Researcher: The target is a DUF7344 domain-containing protein from Halobacteriales, with this sequence: MGRNHHEALEPAPDATSTAETDELFAVLSDSNRRFVLSHLAQRETPPALDPLAGALAEWNDDLTREDARIALHHVHLPKLGDAGLVEYDETVRLTDDAADSLDLVEDV

The starting minibinder is: PSSRALEIIEKVKERVRELVRKNPNYRAYYGPHESPPYVPGPYIDLYLGGGVTGVIYFLEDKISVHMDNAKPRSYEYTDEGVEKIMEFITA

Computed backbone of the complex, before any changes:
Amino acid sequence: MGRNHHEALEPAPDATSTAETDELFAVLSDSNRRFVLSHLAQRETPPALDPLAGALAEWNDDLTREDARIALHHVHLPKLGDAGLVEYDETVRLTDDAADSLDLVEDV
Amino acid sequence: PSSRALEIIEKVKERVRELVRKNPNYRAYYGPHESPPYVPGPYIDLYLGGGVTGVIYFLEDKISVHMDNAKPRSYEYTDEGVEKIMEFITA
Repeated sequence: MGRNHHEALEPAPDATSTAETDELFAVLSDSNRRFVLSHLAQRETPPALDPLAGALAEWNDDLTREDARIALHHVHLPKLGDAGLVEYDETVRLTDDAADSLDLVEDV
Repeated sequence: PSSRALEIIEKVKERVRELVRKNPNYRAYYGPHESPPYVPGPYIDLYLGGGVTGVIYFLEDKISVHMDNAKPRSYEYTDEGVEKIMEFITA
């Protein structure tokens, strides 16, 4: 009556959790998105798009402020929003669940 | 915008329409959009399958193109620029 669990690999609690991890890795593969999340985590108030674009452009020598604004609005913030990491209206803020999602990626 | 810029914008739009027509999973959305947050246009938001996204943004003096995971590129309002844009977004 021993417990033999070795040969049958149980999936993670569900396959959605594994797919969500893969999506998070894809979203976080871009250094600009990683900078944005770190920057938002350090602020006490959510920034508007223009100040955020300024911070990104200051950090990334390859981007002008204008390029950063275009990339944030059209590419990065939509991807971060689709992943459930930010909410974007007039300001950009981390979601309540973002810390849990980011801990998942850091543990891998 | 100059008449040359308008002509090139229309050529890029036509090339994007052809690209989307040939690829059923692709989408292109032409801005400016009517929902917030509002940004001036014109531009084309691109969704090219497999999570690949980008934008073609028509600025006064140049066309700025951003693709996910790539450095942005700038192109002039010329026929050569149209070809290079299409090469970049489909690379």

Modeller: Every structure and outcome here reflects a computed picture of the interface, not a laboratory measurement.

Researcher: What does T53D+Y57F+H66N do to the binder?

Modeller: Predicted affinity is much lower. In the parent, T53 and Y57 on strand 3 rest against the target's K79 and its I70 and H74, respectively, while H66 on strand 4 meets target D67 and I70. The variant has no reliable placement, so the three effects cannot be separated.

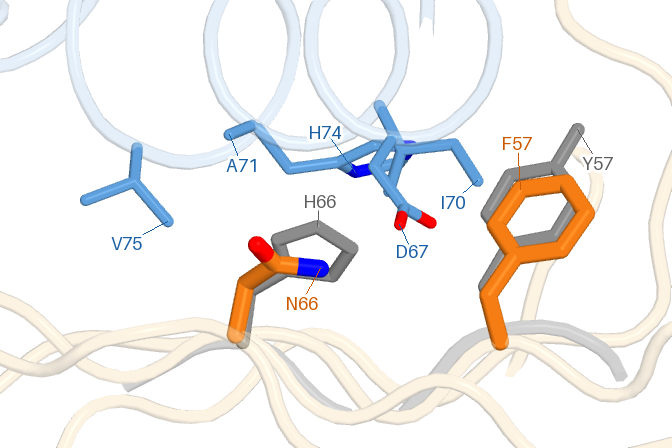
H66N and Y57F near target D67, I70 and H74, with old side chains gray, new ones orange and target residues blue. Throughout, dashed lines are the polar contacts of just the one model drawn; the text follows the consensus of the predictions, so the two can differ.

Researcher: And T53D alone?

Modeller: Predicted affinity is higher, and this becomes the parent. Threonine simply lies against target K79, whereas aspartate forms a salt bridge with it. The charge pairing may help here, as may removing the branched threonine. The previous loss therefore seems to involve Y57F, H66N or both.

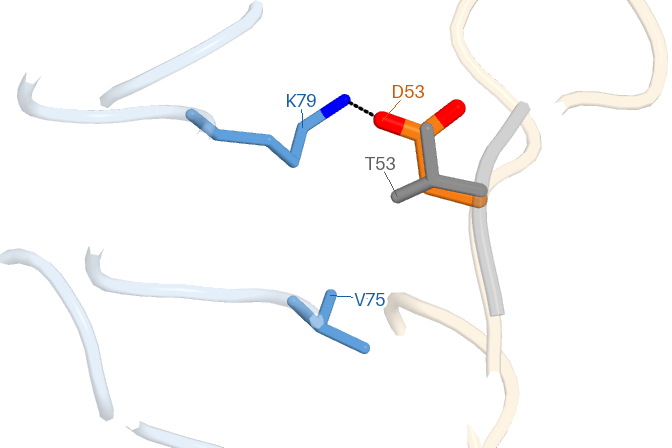
T53D beside target V75 and K79.

Researcher: How does P1M+G51D+H66R fare?

Modeller: It has far lower predicted affinity and no dependable pose. The binder's P1 has no stable contact, loop residue G51 makes a backbone hydrogen bond to target K79, and H66 sits against target D67, I70 and A71. Losing glycine's flexibility or fitting in a long arginine could each be costly.

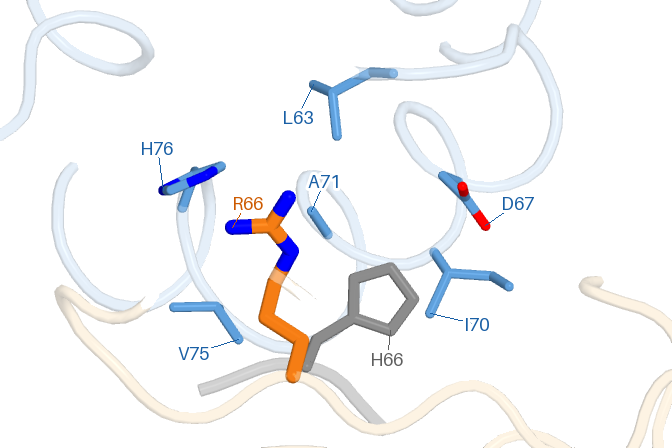
H66R among target D67, I70, A71 and their neighbors.

Researcher: What about H66W by itself?

Modeller: Predicted affinity is much lower. Histidine fits against the target helix at D67, I70 and A71, but with tryptophan the binder cannot be placed with confidence. The larger ring probably does not suit so close a fit.

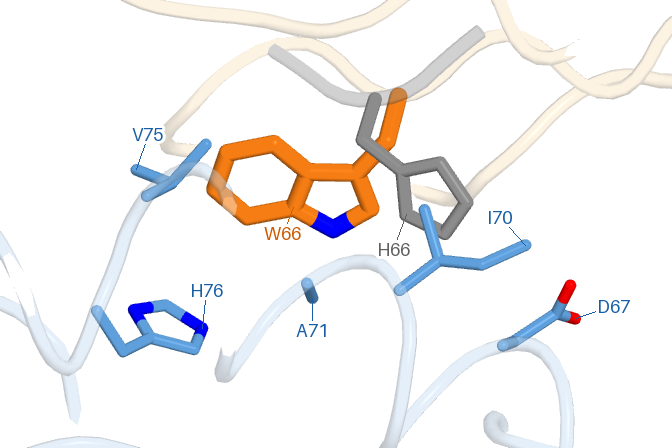
H66W facing target D67, I70, A71, V75 and H76.

Researcher: What comes of the loop edits P37I+L59R+D68N?

Modeller: Far lower predicted affinity. I37 trades proline's packing against target H73 and Y88 for L49 and D89, plus a backbone hydrogen bond to H73. R59 forms a salt bridge with target E66, which leucine only touched. However, N68 loses aspartate's salt bridges to target R33 and K79, and binder Y57 leaves target H74. I suspect the lost charge, though it is not isolated here.

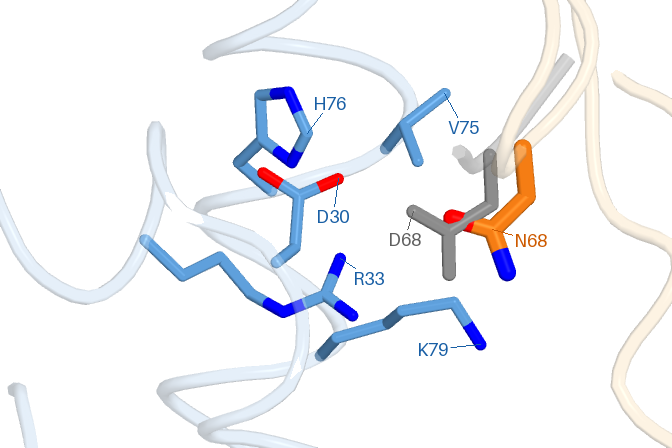
D68N near target D30, R33, V75 and K79.

Researcher: What happens with just D68S?

Modeller: Predicted affinity drops steeply, and no trustworthy pose remains. The binder's D68 pairs with target R33 and K79 and lies against V75. Serine is short and neutral, so those salt bridges appear to outweigh any repulsion between D68 and the nearby target D30.

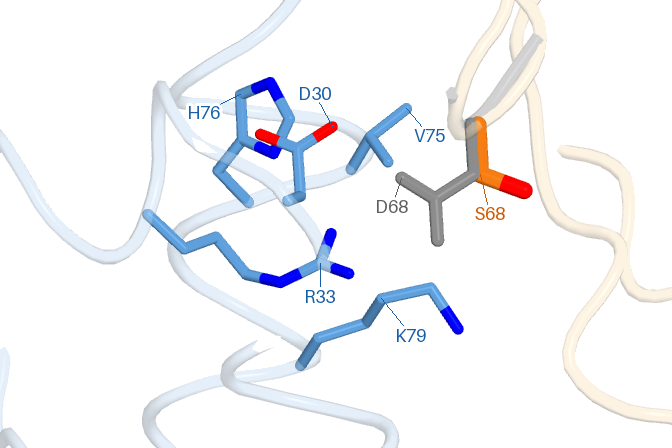
D68S with target D30, R33, V75 and K79.

Researcher: And G51D+V55T+S64M?

Modeller: Much lower predicted affinity, without a clear placement. In the parent, G51 bonds through the backbone to target K79, V55 on strand 3 touches target H74, and S64 on strand 4 grazes target D67 and I70. A stiffer loop, a polar group replacing valine's methyl, or methionine's bulk could be responsible.

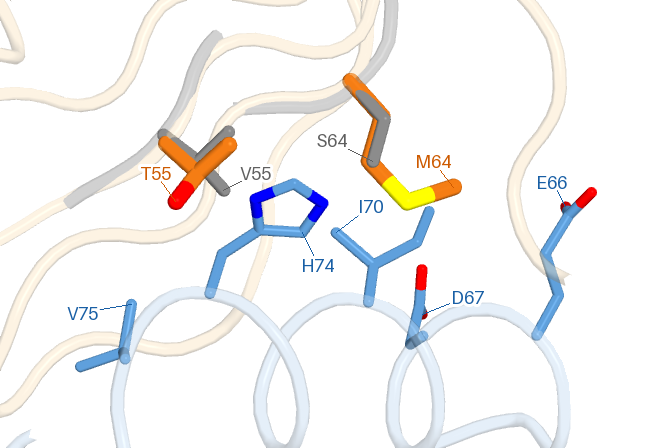
V55T and S64M near target D67, I70 and H74, with the variant laid onto the parent's pose.

Researcher: What does K71P do in its loop?

Modeller: It lowers predicted affinity. Lysine lies along target D62 and forms a salt bridge with it, while proline makes no lasting contact. Binder P37 also loses target H73 and Y88. Either the missing D62 contact or proline's constraint on the backbone may unsettle the fit.

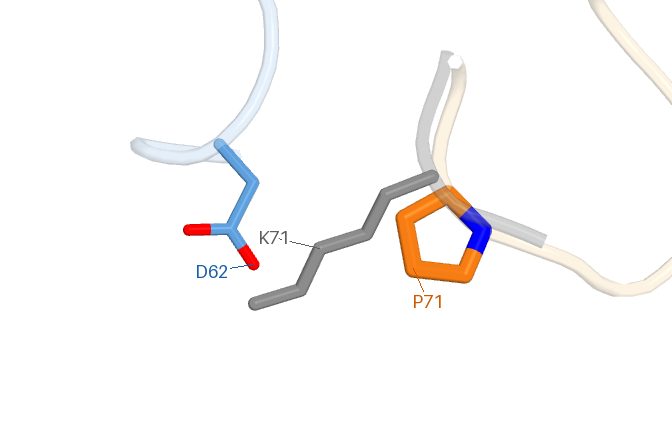
K71P beside target D62.

Researcher: How about R15K+H33D+K71R?

Modeller: Predicted affinity is higher, and all three are carried forward. Binder positions 15, in helix 1, and 33, in a loop, have no stable target contact before or after. R71 still touches target D62, though without the salt bridge.

The pose shifts: binder E34 gains a hydrogen bond to target H73, P37 a backbone hydrogen bond to target R69, and Y38 packing against target L49. Meanwhile, P37 and V39 leave target H73, and P37 leaves target Y88. This rearrangement may explain the gain, but no single edit can be credited.

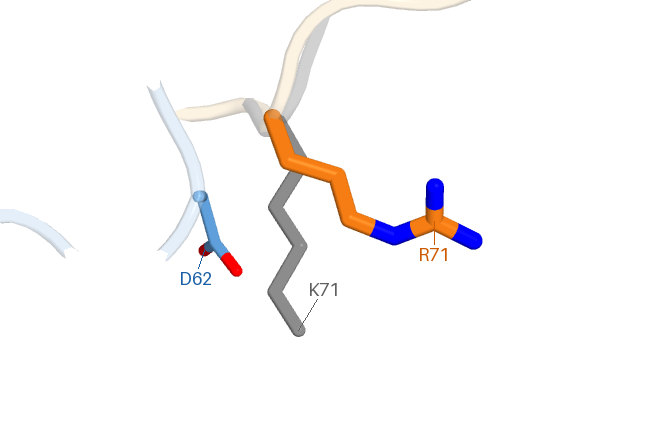
K71R beside target D62, with the old binder laid onto the new pose.

Researcher: What follows from R27I, on strand 1?

Modeller: Predicted affinity comes out lower. Arginine touches target P13, and isoleucine loses that contact. The binder shifts, gaining contacts such as S64 with target D67, but giving up the hydrogen bonds from E34, P37 and Y57 to target H73, R69 and H74, respectively. R27 may help hold the parent's orientation.

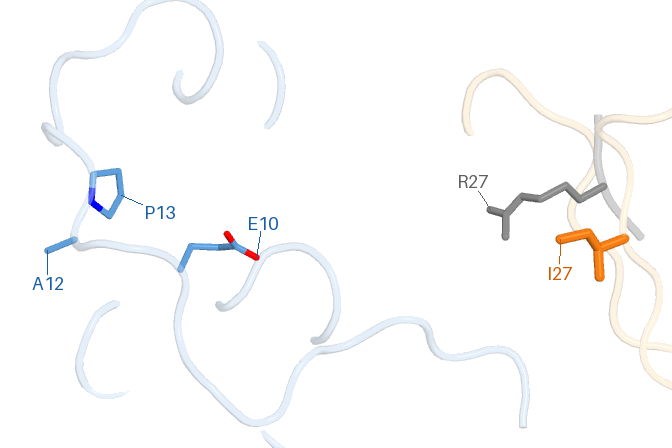
R27I near target E10, A12 and P13.

Researcher: And K13Y+V20E+D68T?

Modeller: That variant is far lower in predicted affinity. In helix 1, K13 brushes target L9 and V20 meets target E10, and neither replacement keeps its contact. T68 hydrogen-bonds to target R33 in place of the salt bridges to R33 and K79. The pose also moves, undoing the contacts recently gained by binder E34, P37 and Y38. This fits a need for D68, although the helix edits may contribute.

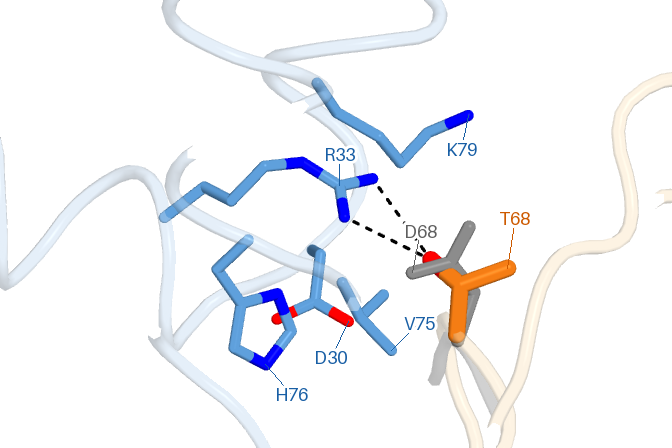
D68T near target D30, R33 and K79.

Researcher: What is the effect of Y57K, on strand 3?

Modeller: Predicted affinity rises, making this the new parent. Tyrosine lies against target I70 and H74 and hydrogen-bonds to H74, whereas lysine keeps only I70. Binder E34 now bonds to H74, V39 reaches target E66, and N69 settles against target D30. Lysine's slender chain plausibly preserves the nonpolar contact while leaving H74 open to the glutamate.

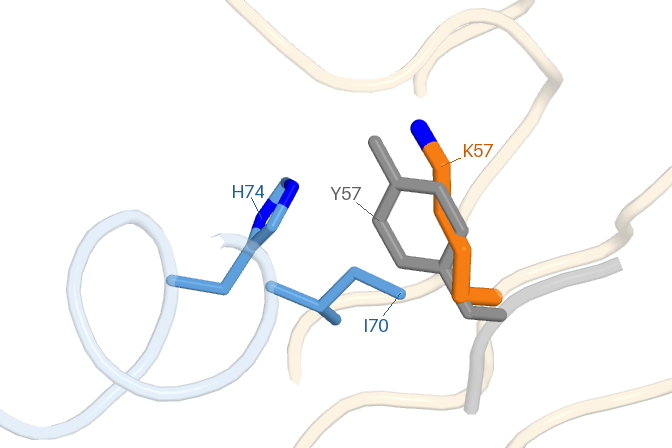
Y57K beside target I70 and H74.

Researcher: Where does E34W+Y38V+V55F land?

Modeller: At much lower predicted affinity, with no reliable pose. The parent's E34 hydrogen-bonds to target H73 and H74, Y38 covers target L49 and H73, and V55 fits against target H74 and V75. The edits remove a carboxylate, shrink an aromatic side chain and add bulk to the strand, any of which could disrupt this patch.

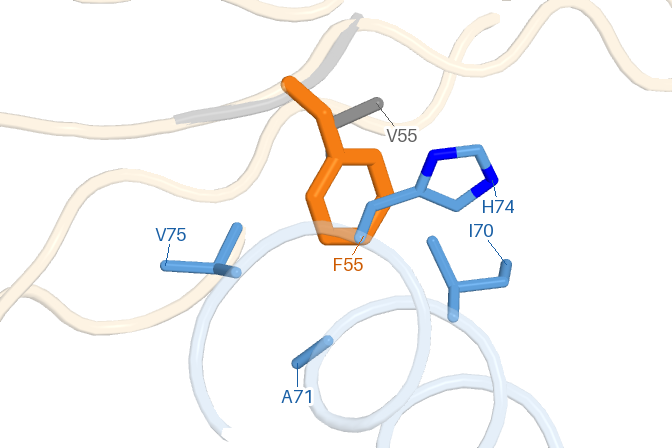
V55F near target I70, A71, H74 and V75, with the variant laid onto the parent's pose.

Researcher: What about D68W?

Modeller: Predicted affinity falls a long way. Tryptophan lies against target A26, R33 and K79, but cannot make aspartate's salt bridges. The neighboring binder N69 also loses its packing and backbone hydrogen bond with target D30. Extra surface seems a poor substitute for negative charge here.

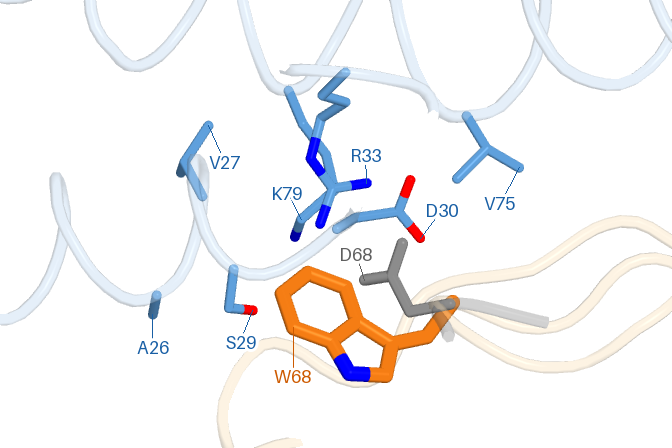
D68W among target A26, D30, R33 and K79.

Researcher: And G54W, on strand 3?

Modeller: The result is far lower predicted affinity. Glycine only skims target V75, and tryptophan finds no stable contact. The pose shifts, with binder H66 losing target A71 and L59 gaining target E66. There is probably too little room for a large side chain at this position.

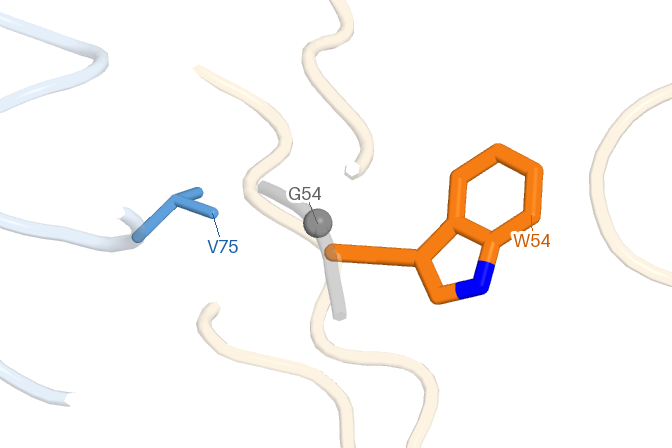
G54W beside target V75.

Researcher: How does D53A compare?

Modeller: Predicted affinity is essentially unchanged, and the parent keeps D53. Alanine loses the salt bridge to target K79, but binder V52 picks up packing with target V75 and K79 and a backbone hydrogen bond to K79. That may compensate, even though binder G51, V55 and N69 also give up contacts. The salt bridge at 53 thus looks dispensable in this parent.

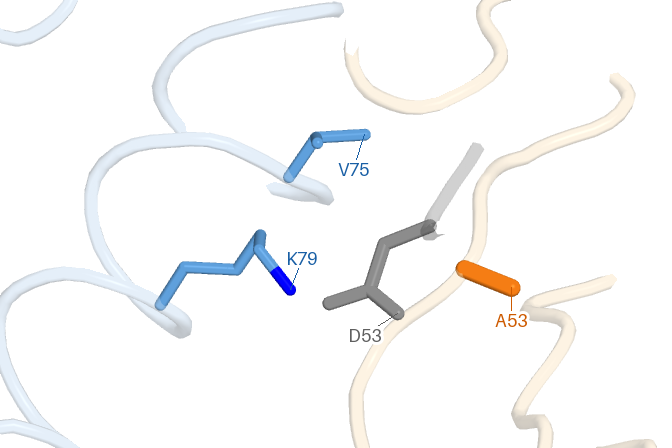
D53A near target V75 and K79.

Researcher: What does P37I+G54A+R71V give?

Modeller: Much lower predicted affinity. I37 touches target E90 instead of making proline's backbone hydrogen bond to target R69. A54 loses glycine's light contact with target V75, while V71 still meets target D62. Binder Y38 and K57 gain hydrogen bonds, but E34 loses target H73 and H74, and V39 loses target E66. Disruption of that loop is a plausible cause, though the responsible edit is unclear.

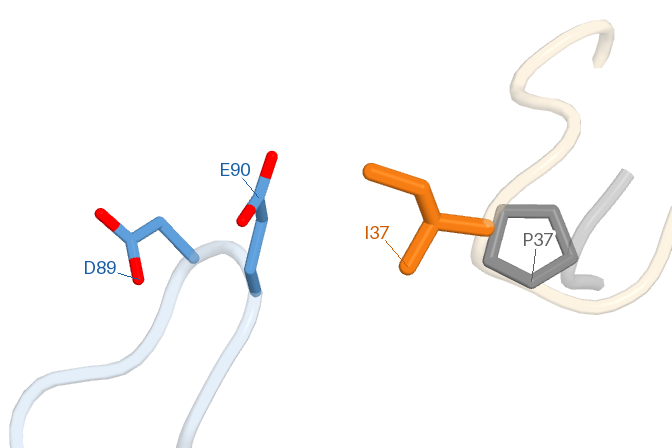
P37I near target D89 and E90.

Researcher: And L59A+N69Y+R71G?

Modeller: Predicted affinity is lower. In the parent's loops, L59 touches target I70, N69 hydrogen-bonds to target S29 and, through the backbone, D30, and R71 rests on target D62. None of the replacements holds a contact, and the pose moves. Alanine and glycine probably lack the reach, and tyrosine may not fit asparagine's polar site, but their effects are entangled.

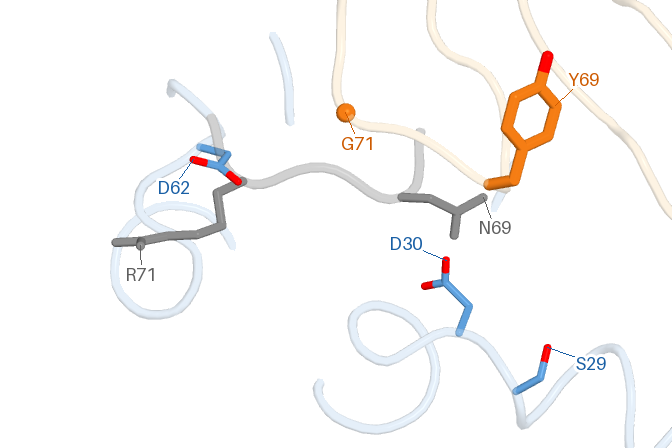
N69Y and R71G with target S29, D30 and D62.

Researcher: Which design is best overall?

Modeller: The one carrying R15K+H33D+T53D+Y57K+K71R. It has a confidently modelled interface and much higher predicted affinity than the start. Its sequence is: PSSRALEIIEKVKEKVRELVRKNPNYRAYYGPDESPPYVPGPYIDLYLGGGVDGVIKFLEDKISVHMDNARPRSYEYTDEGVEKIMEFITA

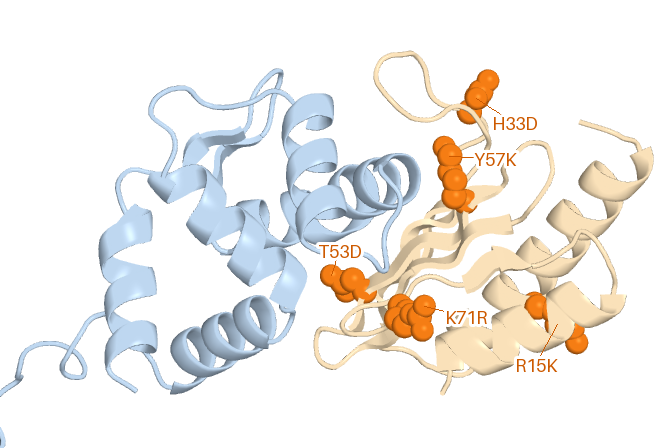
The whole final complex, with the target pale blue, the binder pale orange and side chains that differ from the start as orange spheres.

Researcher: So what does this target want from a binder?

Modeller: The predictions favor a sheet lying closely against the target's helical surface from D67 to K79, with loops adding polar contacts. The clearest preference is for aspartate at binder position 68, paired with target R33 and K79. Every variant with a neutral residue there has far lower predicted affinity. Position 53 is more forgiving: aspartate improves on threonine, yet alanine does about as well as aspartate in a later parent.

On the binder's sheet, they favor keeping G54, V55 and H66, with lysine rather than tyrosine at 57 against target I70. In its loops, the favored design has E34 hydrogen-bonding to target H73 and H74, P37 at target R69, aromatic Y38 against target L49, and polar N69 at target S29 and D30, although those binder positions change only in combinations. It also keeps R27 and a long side chain at 71 that reaches target D62.

The predictions argue against tryptophan at 54 or 66, proline at 71, and giving up the charge at 68, even in exchange for new packing.